A nanobody against an acidic surface of ribose 5-phosphate isomerase B

A surface rich in carboxylates is difficult to bind, because each one that is covered gives up water and needs a polar partner in return. The site considered here, on bacterial ribose 5-phosphate isomerase B, sets such groups along a helix and an adjoining loop, interspersed with alanines, larger aliphatic residues and histidines. A binder must therefore accommodate charge and nonpolar surface side by side.

Target sequence: MGRVLIGNDHGAVELKQRIVRHLEKRGFTVVNRGVNSDDAVDYPDIAQDVCEEFLAARHAEEDSFDFAILACGTGIGVSISANKIHGIRCALPQNIFSARMAREHNDVNVLAFGGRVEYAEPVEAMLDAYIDSRPEGGRHANRVRKIMELEE

Starting nanobody: DVQLVESGGGLVQPGGSLRLSCAASGFTLSKHYSGWFRQAPGKEREFIGGITSRSGTTYYAVSVKGRFTISRDNSKNTLYLQMNSLRPEDTAVYYCAALKRVSGLDEKGYDYWGQGTLVTVSS

Here is the predicted structure of the unmutated complex.
Amino acid sequence: MGRVLIGNDHGAVELKQRIVRHLEKRGFTVVNRGVNSDDAVDYPDIAQDVCEEFLAARHAEEDSFDFAILACGTGIGVSISANKIHGIRCALPQNIFSARMAREHNDVNVLAFGGRVEYAEPVEAMLDAYIDSRPEGGRHANRVRKIMELEE
Amino acid sequence: DVQLVESGGGLVQPGGSLRLSCAASGFTLSKHYSGWFRQAPGKEREFIGGITSRSGTTYYAVSVKGRFTISRDNSKNTLYLQMNSLRPEDTAVYYCAALKRVSGLDEKGYDYWGQGTLVTVSS
Repeated sequence: MGRVLIGNDHGAVELKQRIVRHLEKRGFTVVNRGVNSDDAVDYPDIAQDVCEEFLAARHAEEDSFDFAILACGTGIGVSISANKIHGIRCALPQNIFSARMAREHNDVNVLAFGGRVEYAEPVEAMLDAYIDSRPEGGRHANRVRKIMELEE
Repeated sequence: DVQLVESGGGLVQPGGSLRLSCAASGFTLSKHYSGWFRQAPGKEREFIGGITSRSGTTYYAVSVKGRFTISRDNSKNTLYLQMNSLRPEDTAVYYCAALKRVSGLDEKGYDYWGQGTLVTVSS
């Protein structure tokens, strides 16, 4: 039943394929808006496309995505790009703990990963930690509200 | 300098069709998320649907999905709303809107608005 939107630049084609396979095995429908070849693309354009569609689908309510994923060589560029887009909270998790905290504490709606990064824990396990977690309320919800207020 | 101008509204019978146009000037429409809203008398402005800037992917509110189609002609810098199978409850002033930058996509997030065109669906 869940839907996930994913985009990548040429630096993360193989990582995106791994992520898609894993999410499909978990029962998600995955919508791919990234590239499937080594042809160079500008990762800020990919981040804009994915984040724009994520927000547009949320507005429609019947085609919404549970979350989105962006991947580039390191993940850093797409994370910076995504976080300049109002309504987006993008995390760049490095391990299972940070992936879990991204959901629990920060109610993250976009995850960023790097295709050239050697992670200490598999990206699939980080995804599972994020997916299997839920946002915490209380003081964390208040801080998320303050984060969003910085956009004005 | 920046304008959105809607046209094509009018009186139509239930079950009929209309095509609305939204001509943009002062900016390149395809570089912005854009879409349509409507406001019936005494009601809040309602999102109808939108089209993404680069990919041209469309999204629709449940109330109009399957009946309305959004399209964009980049050579004419114009957004369209094709409305089919119209019902009396579709009677409203229809507005086009565009974002200067990607944001939350509710009406408060849109930076540019047209003045509206009236559509009346009545026998």

All structures and outcomes here are a computational model's view of the interface, not laboratory measurements. Residues are numbered sequentially along each chain rather than by an antibody scheme.

At the start, the binder's CDR2 faces the acids: R54 forms salt bridges with target D45 and D49, S53 hydrogen-bonds to target E52, and Y59 to target E53. Binder Y33, in CDR1, rests on target A56, while L105, in CDR3, covers target L55, A56 and H59. Each design is made from, and compared with, the best one so far, called the parent sequence.

Design 1. Swapping in R101->H is predicted to leave the nanobody about as good a binder as before. Neither arginine nor histidine at this CDR3 position keeps a contact with the target, which probably explains the indifference. Elsewhere, framework K65 gains a salt bridge with target E62, and binder Y59 leaves target D63. The change is not kept.

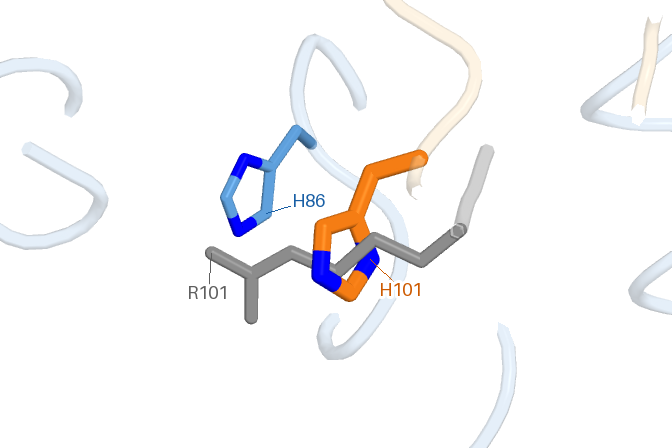
R101->H near target H86, with the old side chain in gray, the new one in orange and the target in blue. Each close-up shows one of several predicted models, with close polar atoms joined by dashes; the text goes by what most predictions agree on, which may be fewer bonds.

Design 2. Incorporating S53->K/Y59->A/S103->F is expected to reduce affinity sharply. The model cannot place this variant reliably, so only the old contacts offer clues. Lysine replaces a serine bonded to target E52, alanine removes a ring that spans target E53, A56, A57 and A60, and phenylalanine adds bulk where CDR3 meets target H86. Any of these could be responsible, and all are discarded.

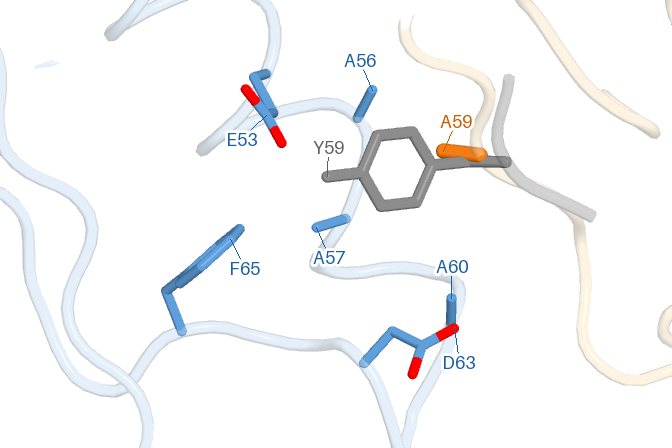
Y59->A with target E53, A56, A57, A60 and D63.

Design 3. Scoring Y59->F/D106->E suggests better binding in the model. Without its hydroxyl, the ring loses the hydrogen bond to target E53, but it still lies on that residue and the alanines, and now meets target E62 instead of D63. Framework F47 reaches target A60, and K65 pairs with target E62. CDR3 residue 106 only grazes target H59 in either form. Better seating against the helix end and loop may explain the gain, though neither change is isolated. This becomes the parent sequence.

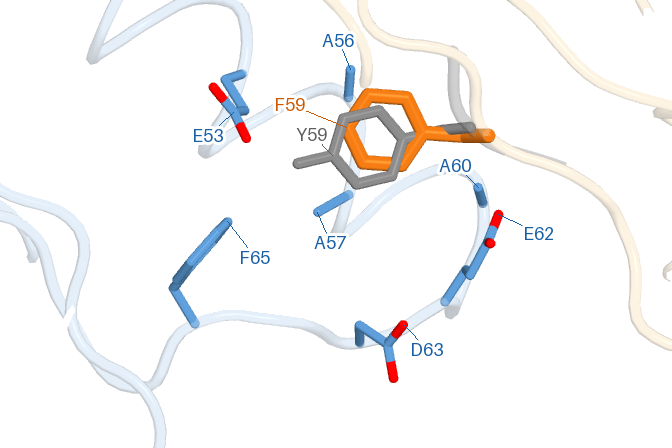
Y59->F with target E53, A56, A57, A60, E62 and D63.

Design 4. With Y33->H/L105->T/E106->S, binding drops steeply, per the model, and no dependable complex emerges. In the parent sequence, Y33 lies against target E52 and A56, L105 against target L55, and E106 at the margin. Smaller, more polar residues at 33 and 105 plausibly cover the helix less well, but their effects cannot be separated. The parent sequence stands.

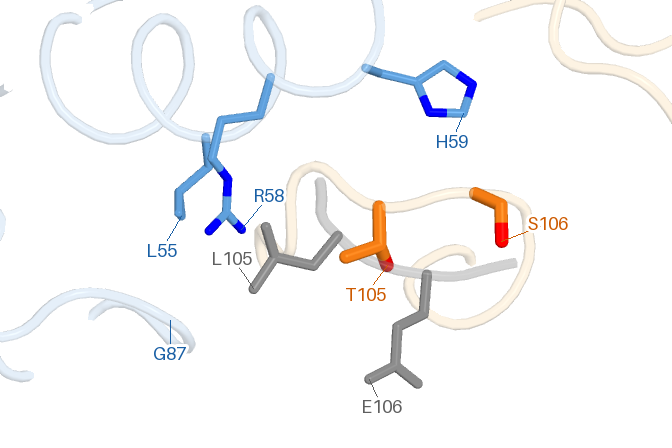
L105->T/E106->S with target L55, R58, H59 and G87.

Design 5. According to the prediction, the H32->Y/S53->D variant binds far worse than the parent sequence. Its position on the target is uncertain. H32, in CDR1, only brushes target E52 beforehand, whereas S53 hydrogen-bonds to it. Aspartate would set one carboxylate against another, a likely cause, although the larger tyrosine may contribute. Neither change is kept.

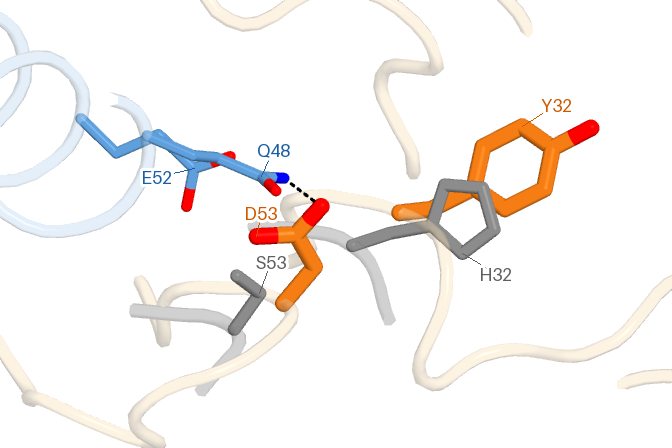
H32->Y/S53->D with target Q48 and E52.

Design 6. Swapping in Y33->R/L105->V is predicted to give a much weaker binder, again without a trustworthy arrangement. Arginine might seem suited to target E52, but it replaces a ring that also covers target A56, while valine shortens the reach toward target L55. Added positive charge apparently does not make up for the altered packing, and the pair is dropped.

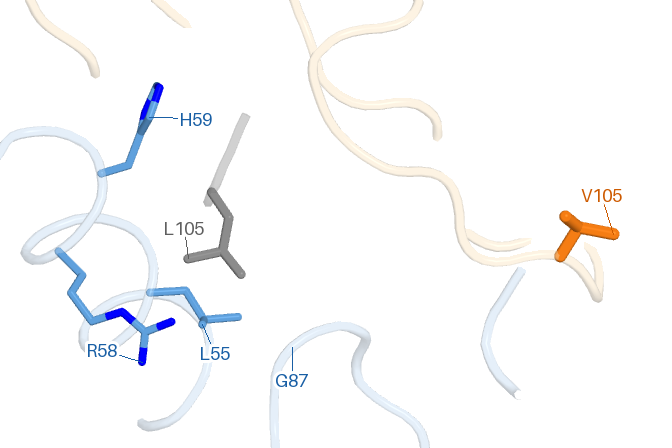
L105->V, laid onto the parent sequence's pose, with target L55, R58, H59 and G87.

Design 7. Incorporating F59->L/G104->L is expected to reduce affinity. Leucine 59 retains target E53, A56 and A57 but no longer reaches A60 or E62, and the framework contacts gained in design 3 disappear. Binder R54 also loses packing against target D49. In return, binder T52 and T57 meet target E53, while leucine 104, in CDR3, merely skims target R58, H86 and G87. The exchange appears unequal, and the parent sequence remains.

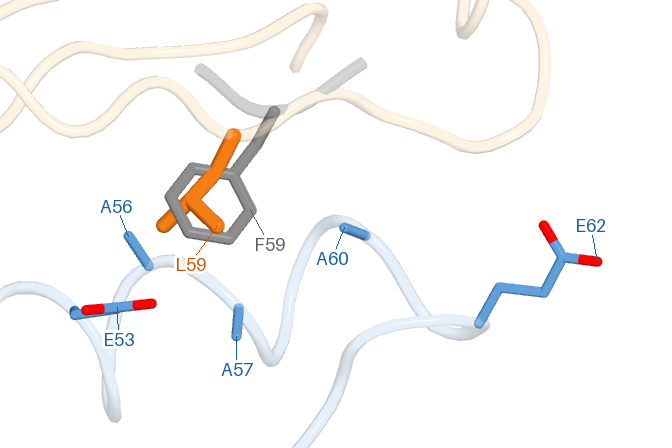
F59->L with target E53, A56, A57, A60 and E62.

Design 8. Scoring S53->K/T57->V/F59->Y points to far poorer predicted binding, with no settled pose for the altered CDR2. T57 has only a glancing contact with target E53 beforehand, and tyrosine 59 is already accommodated in the starting design. Suspicion therefore falls on lysine, shared with design 2: despite its complementary charge, it may be too long to reproduce serine's close bonds to target E52. The set is discarded.

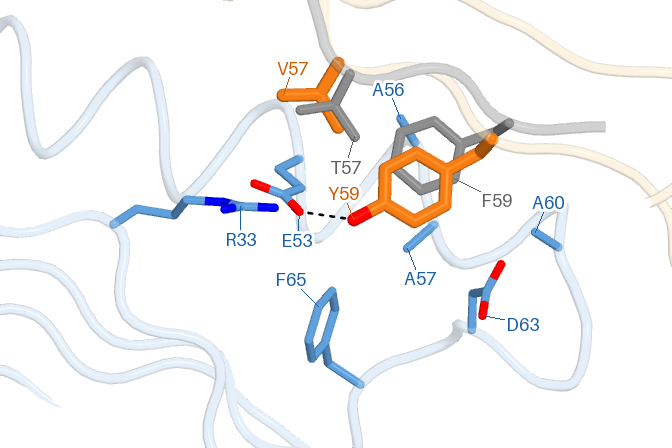
T57->V/F59->Y with target R33, E53, A56, A57, A60 and D63.

Design 9. With F59->L alone, modelled binding drops. Leucine holds target A56 and A57 but gives up E53, A60 and E62, and binder F47 also loses target A60. This isolates one change from design 7 and suggests that hydrophobicity is insufficient here: a patch of short alanine side chains is better covered by a broad ring. Phenylalanine stays.

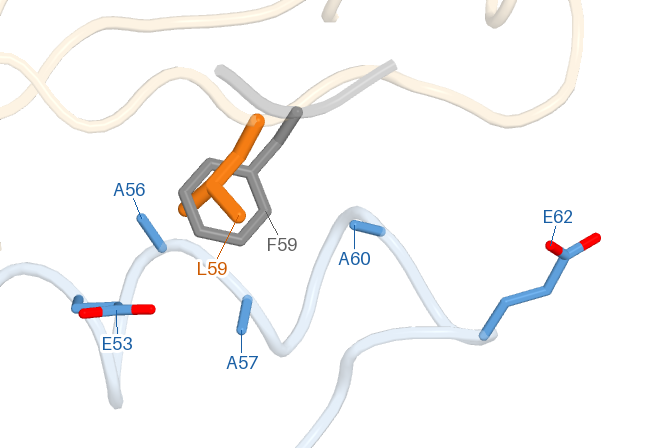
F59->L as a single change, with target E53, A56, A57, A60 and E62.

Design 10. According to the prediction, the L105->F variant binds better than the parent sequence. There, leucine engages only target L55. Phenylalanine spans target L55, A56 and H59 and makes a backbone hydrogen bond to H59, recovering contacts seen at the start. Meanwhile, binder T57 takes over from F59 against target E53. The larger ring probably fills this part of the surface more fully, and it is carried forward.

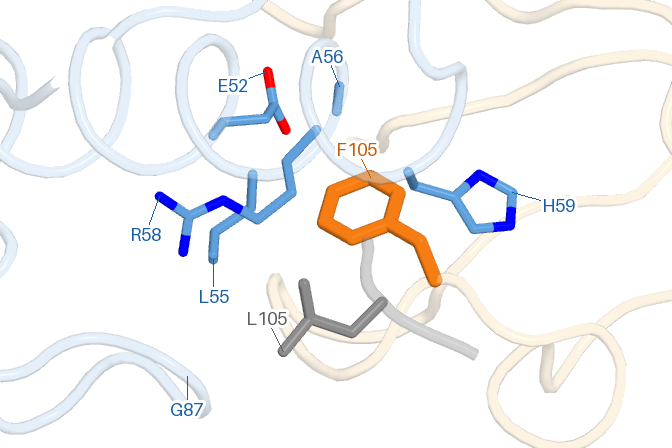
L105->F with target E52, L55, A56, R58 and H59.

Design 11. Swapping in F105->A is predicted to weaken the binder. Alanine preserves the contact and backbone hydrogen bond with target H59 but loses target L55 and A56. New hydrogen bonds appear from binder Y33, S53 and R101 to target E52, Q48 and H86, respectively, yet do not offset the loss. This supports the value of nonpolar coverage at 105, and the ring is retained.

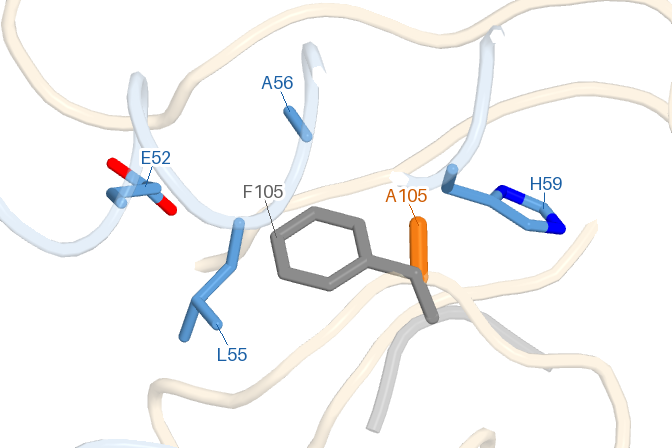
F105->A with target E52, L55, A56 and H59.

Design 12. Incorporating Y33->N/T58->R is expected to reduce affinity greatly. Asparagine scarcely reaches target E52 and leaves A56, while the new CDR2 arginine finds no steady partner where threonine grazed target E62. The losses spread, as binder F47, Y60 and F105 give up contacts with target A60, E62 and L55, respectively. As in designs 4 and 6, removing Y33 accompanies a large decline, though never as the sole change. Both changes are rejected.

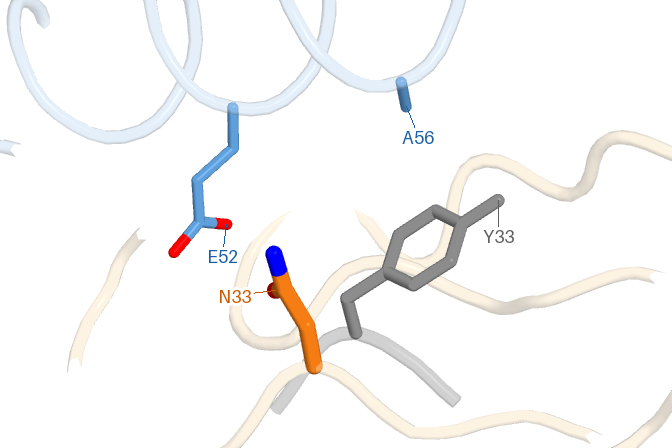
Y33->N with target E52 and A56.

Design 13. Scoring S53->P/E106->Y suggests poorer binding in the model. Proline touches target E52 but, having neither a hydroxyl nor a backbone NH, loses serine's hydrogen bonds. The nanobody shifts, so that residue 106 brushes target L55 instead of H59. CDR2 gains contacts with target Q48, D49 and D63, while the framework loses some with target A60 and E62. Serine may thus help fix the binder's register on the helix. The parent sequence is unchanged.

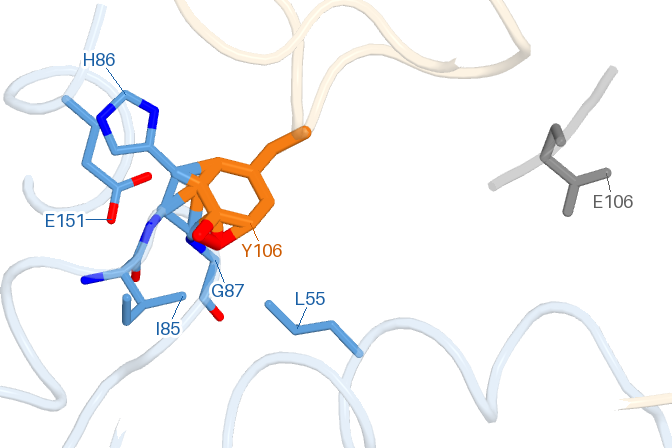
E106->Y, with the old binder laid onto the new pose, near target L55, I85, H86, G87 and E151.

Design 14. With T52->I, binding falls, per the model. Isoleucine at this CDR2 position touches both target E52 and E53, where threonine touches only E53, and binder T57 loses its own contact with E53. The contacts alone do not explain the decline. A larger nonpolar group may shield the carboxylates from water without offering a polar partner. Threonine stays.

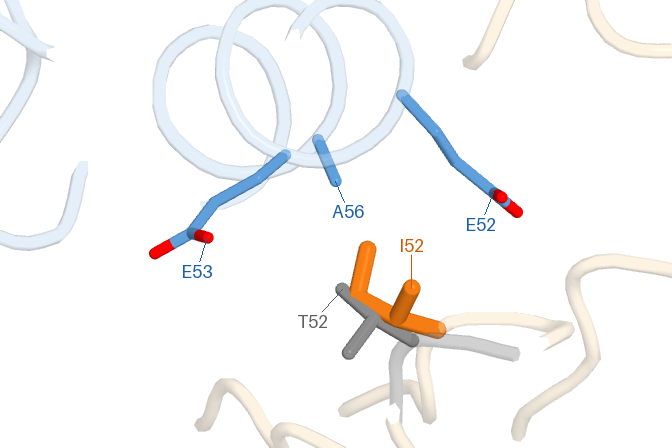
T52->I with target E52, E53 and A56.

Design 15. According to the prediction, the S55->T/G104->H/Y110->F variant binds better than the parent sequence. Two marginal positions become engaged. In CDR2, threonine rests on target D49, where serine only grazed target E53. In CDR3, histidine turns glycine's faint contact with target H86 into packing and a hydrogen bond. Residue 110, also in CDR3, has no steady contact in either form. Either new interaction could supply the gain, and all three changes enter the parent sequence.

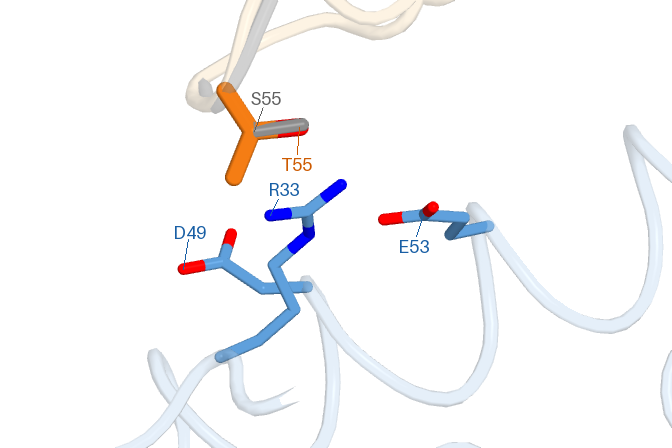
S55->T with target R33, D49 and E53.

Design 16. Swapping in T57->V/F59->Y/E106->D is predicted to give a stronger binder. Valine keeps threonine's contact with target E53, and tyrosine restores the hydrogen bond to that glutamate, holding target A56 and A57 while trading A60 for E62. Residue 106 remains peripheral. Binder T52 gains target E53, while H104 loses its contacts with target H86. The changes are kept. Two of them reverse design 3, so the preference at 59 may depend on its neighbors. Two also occur in design 8, which further implicates S53->K there.

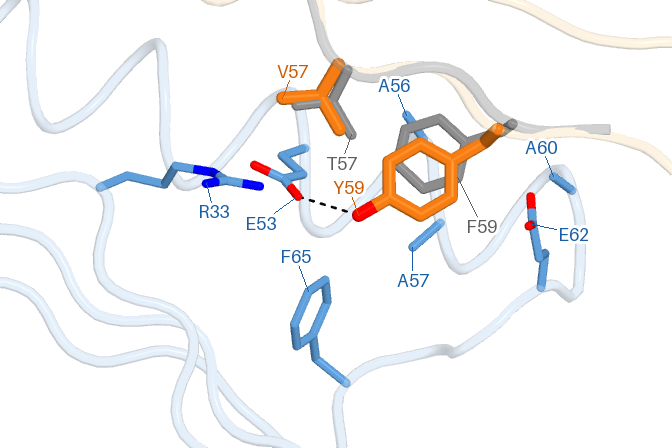
T57->V/F59->Y with target R33, E53, A56, A57, A60 and E62.

Design 16 is the best overall, with a confidently modelled interface and far better predicted binding than the start. Its net changes are S55->T/T57->V/G104->H/L105->F/Y110->F.

Final sequence: DVQLVESGGGLVQPGGSLRLSCAASGFTLSKHYSGWFRQAPGKEREFIGGITSRTGVTYYAVSVKGRFTISRDNSKNTLYLQMNSLRPEDTAVYYCAALKRVSHFDEKGFDYWGQGTLVTVSS

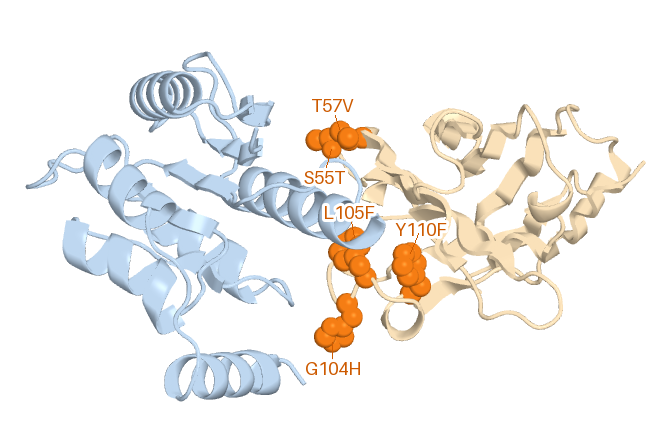
The whole final complex, with the target in pale blue, the binder in pale orange and side chains that differ from the start as orange spheres.

The predictions favor a binder that covers the helix's nonpolar surface with aromatic rings: Y33 over target E52 and A56, tyrosine or phenylalanine at 59 over target A56 and A57, and F105 across target L55, A56 and H59. Single changes support the rings at 59 and 105, while the case for Y33 rests on combined changes. Beside target E52 and E53, the predictions favor small hydroxyl residues, T52 and S53. Binder R54 and K65 pair with the acids at either end of the site, although neither is varied. The changes to avoid appear to be shrinking the rings, putting nonpolar bulk at 52, and replacing S53 with proline or a charged residue, even one whose charge complements the target.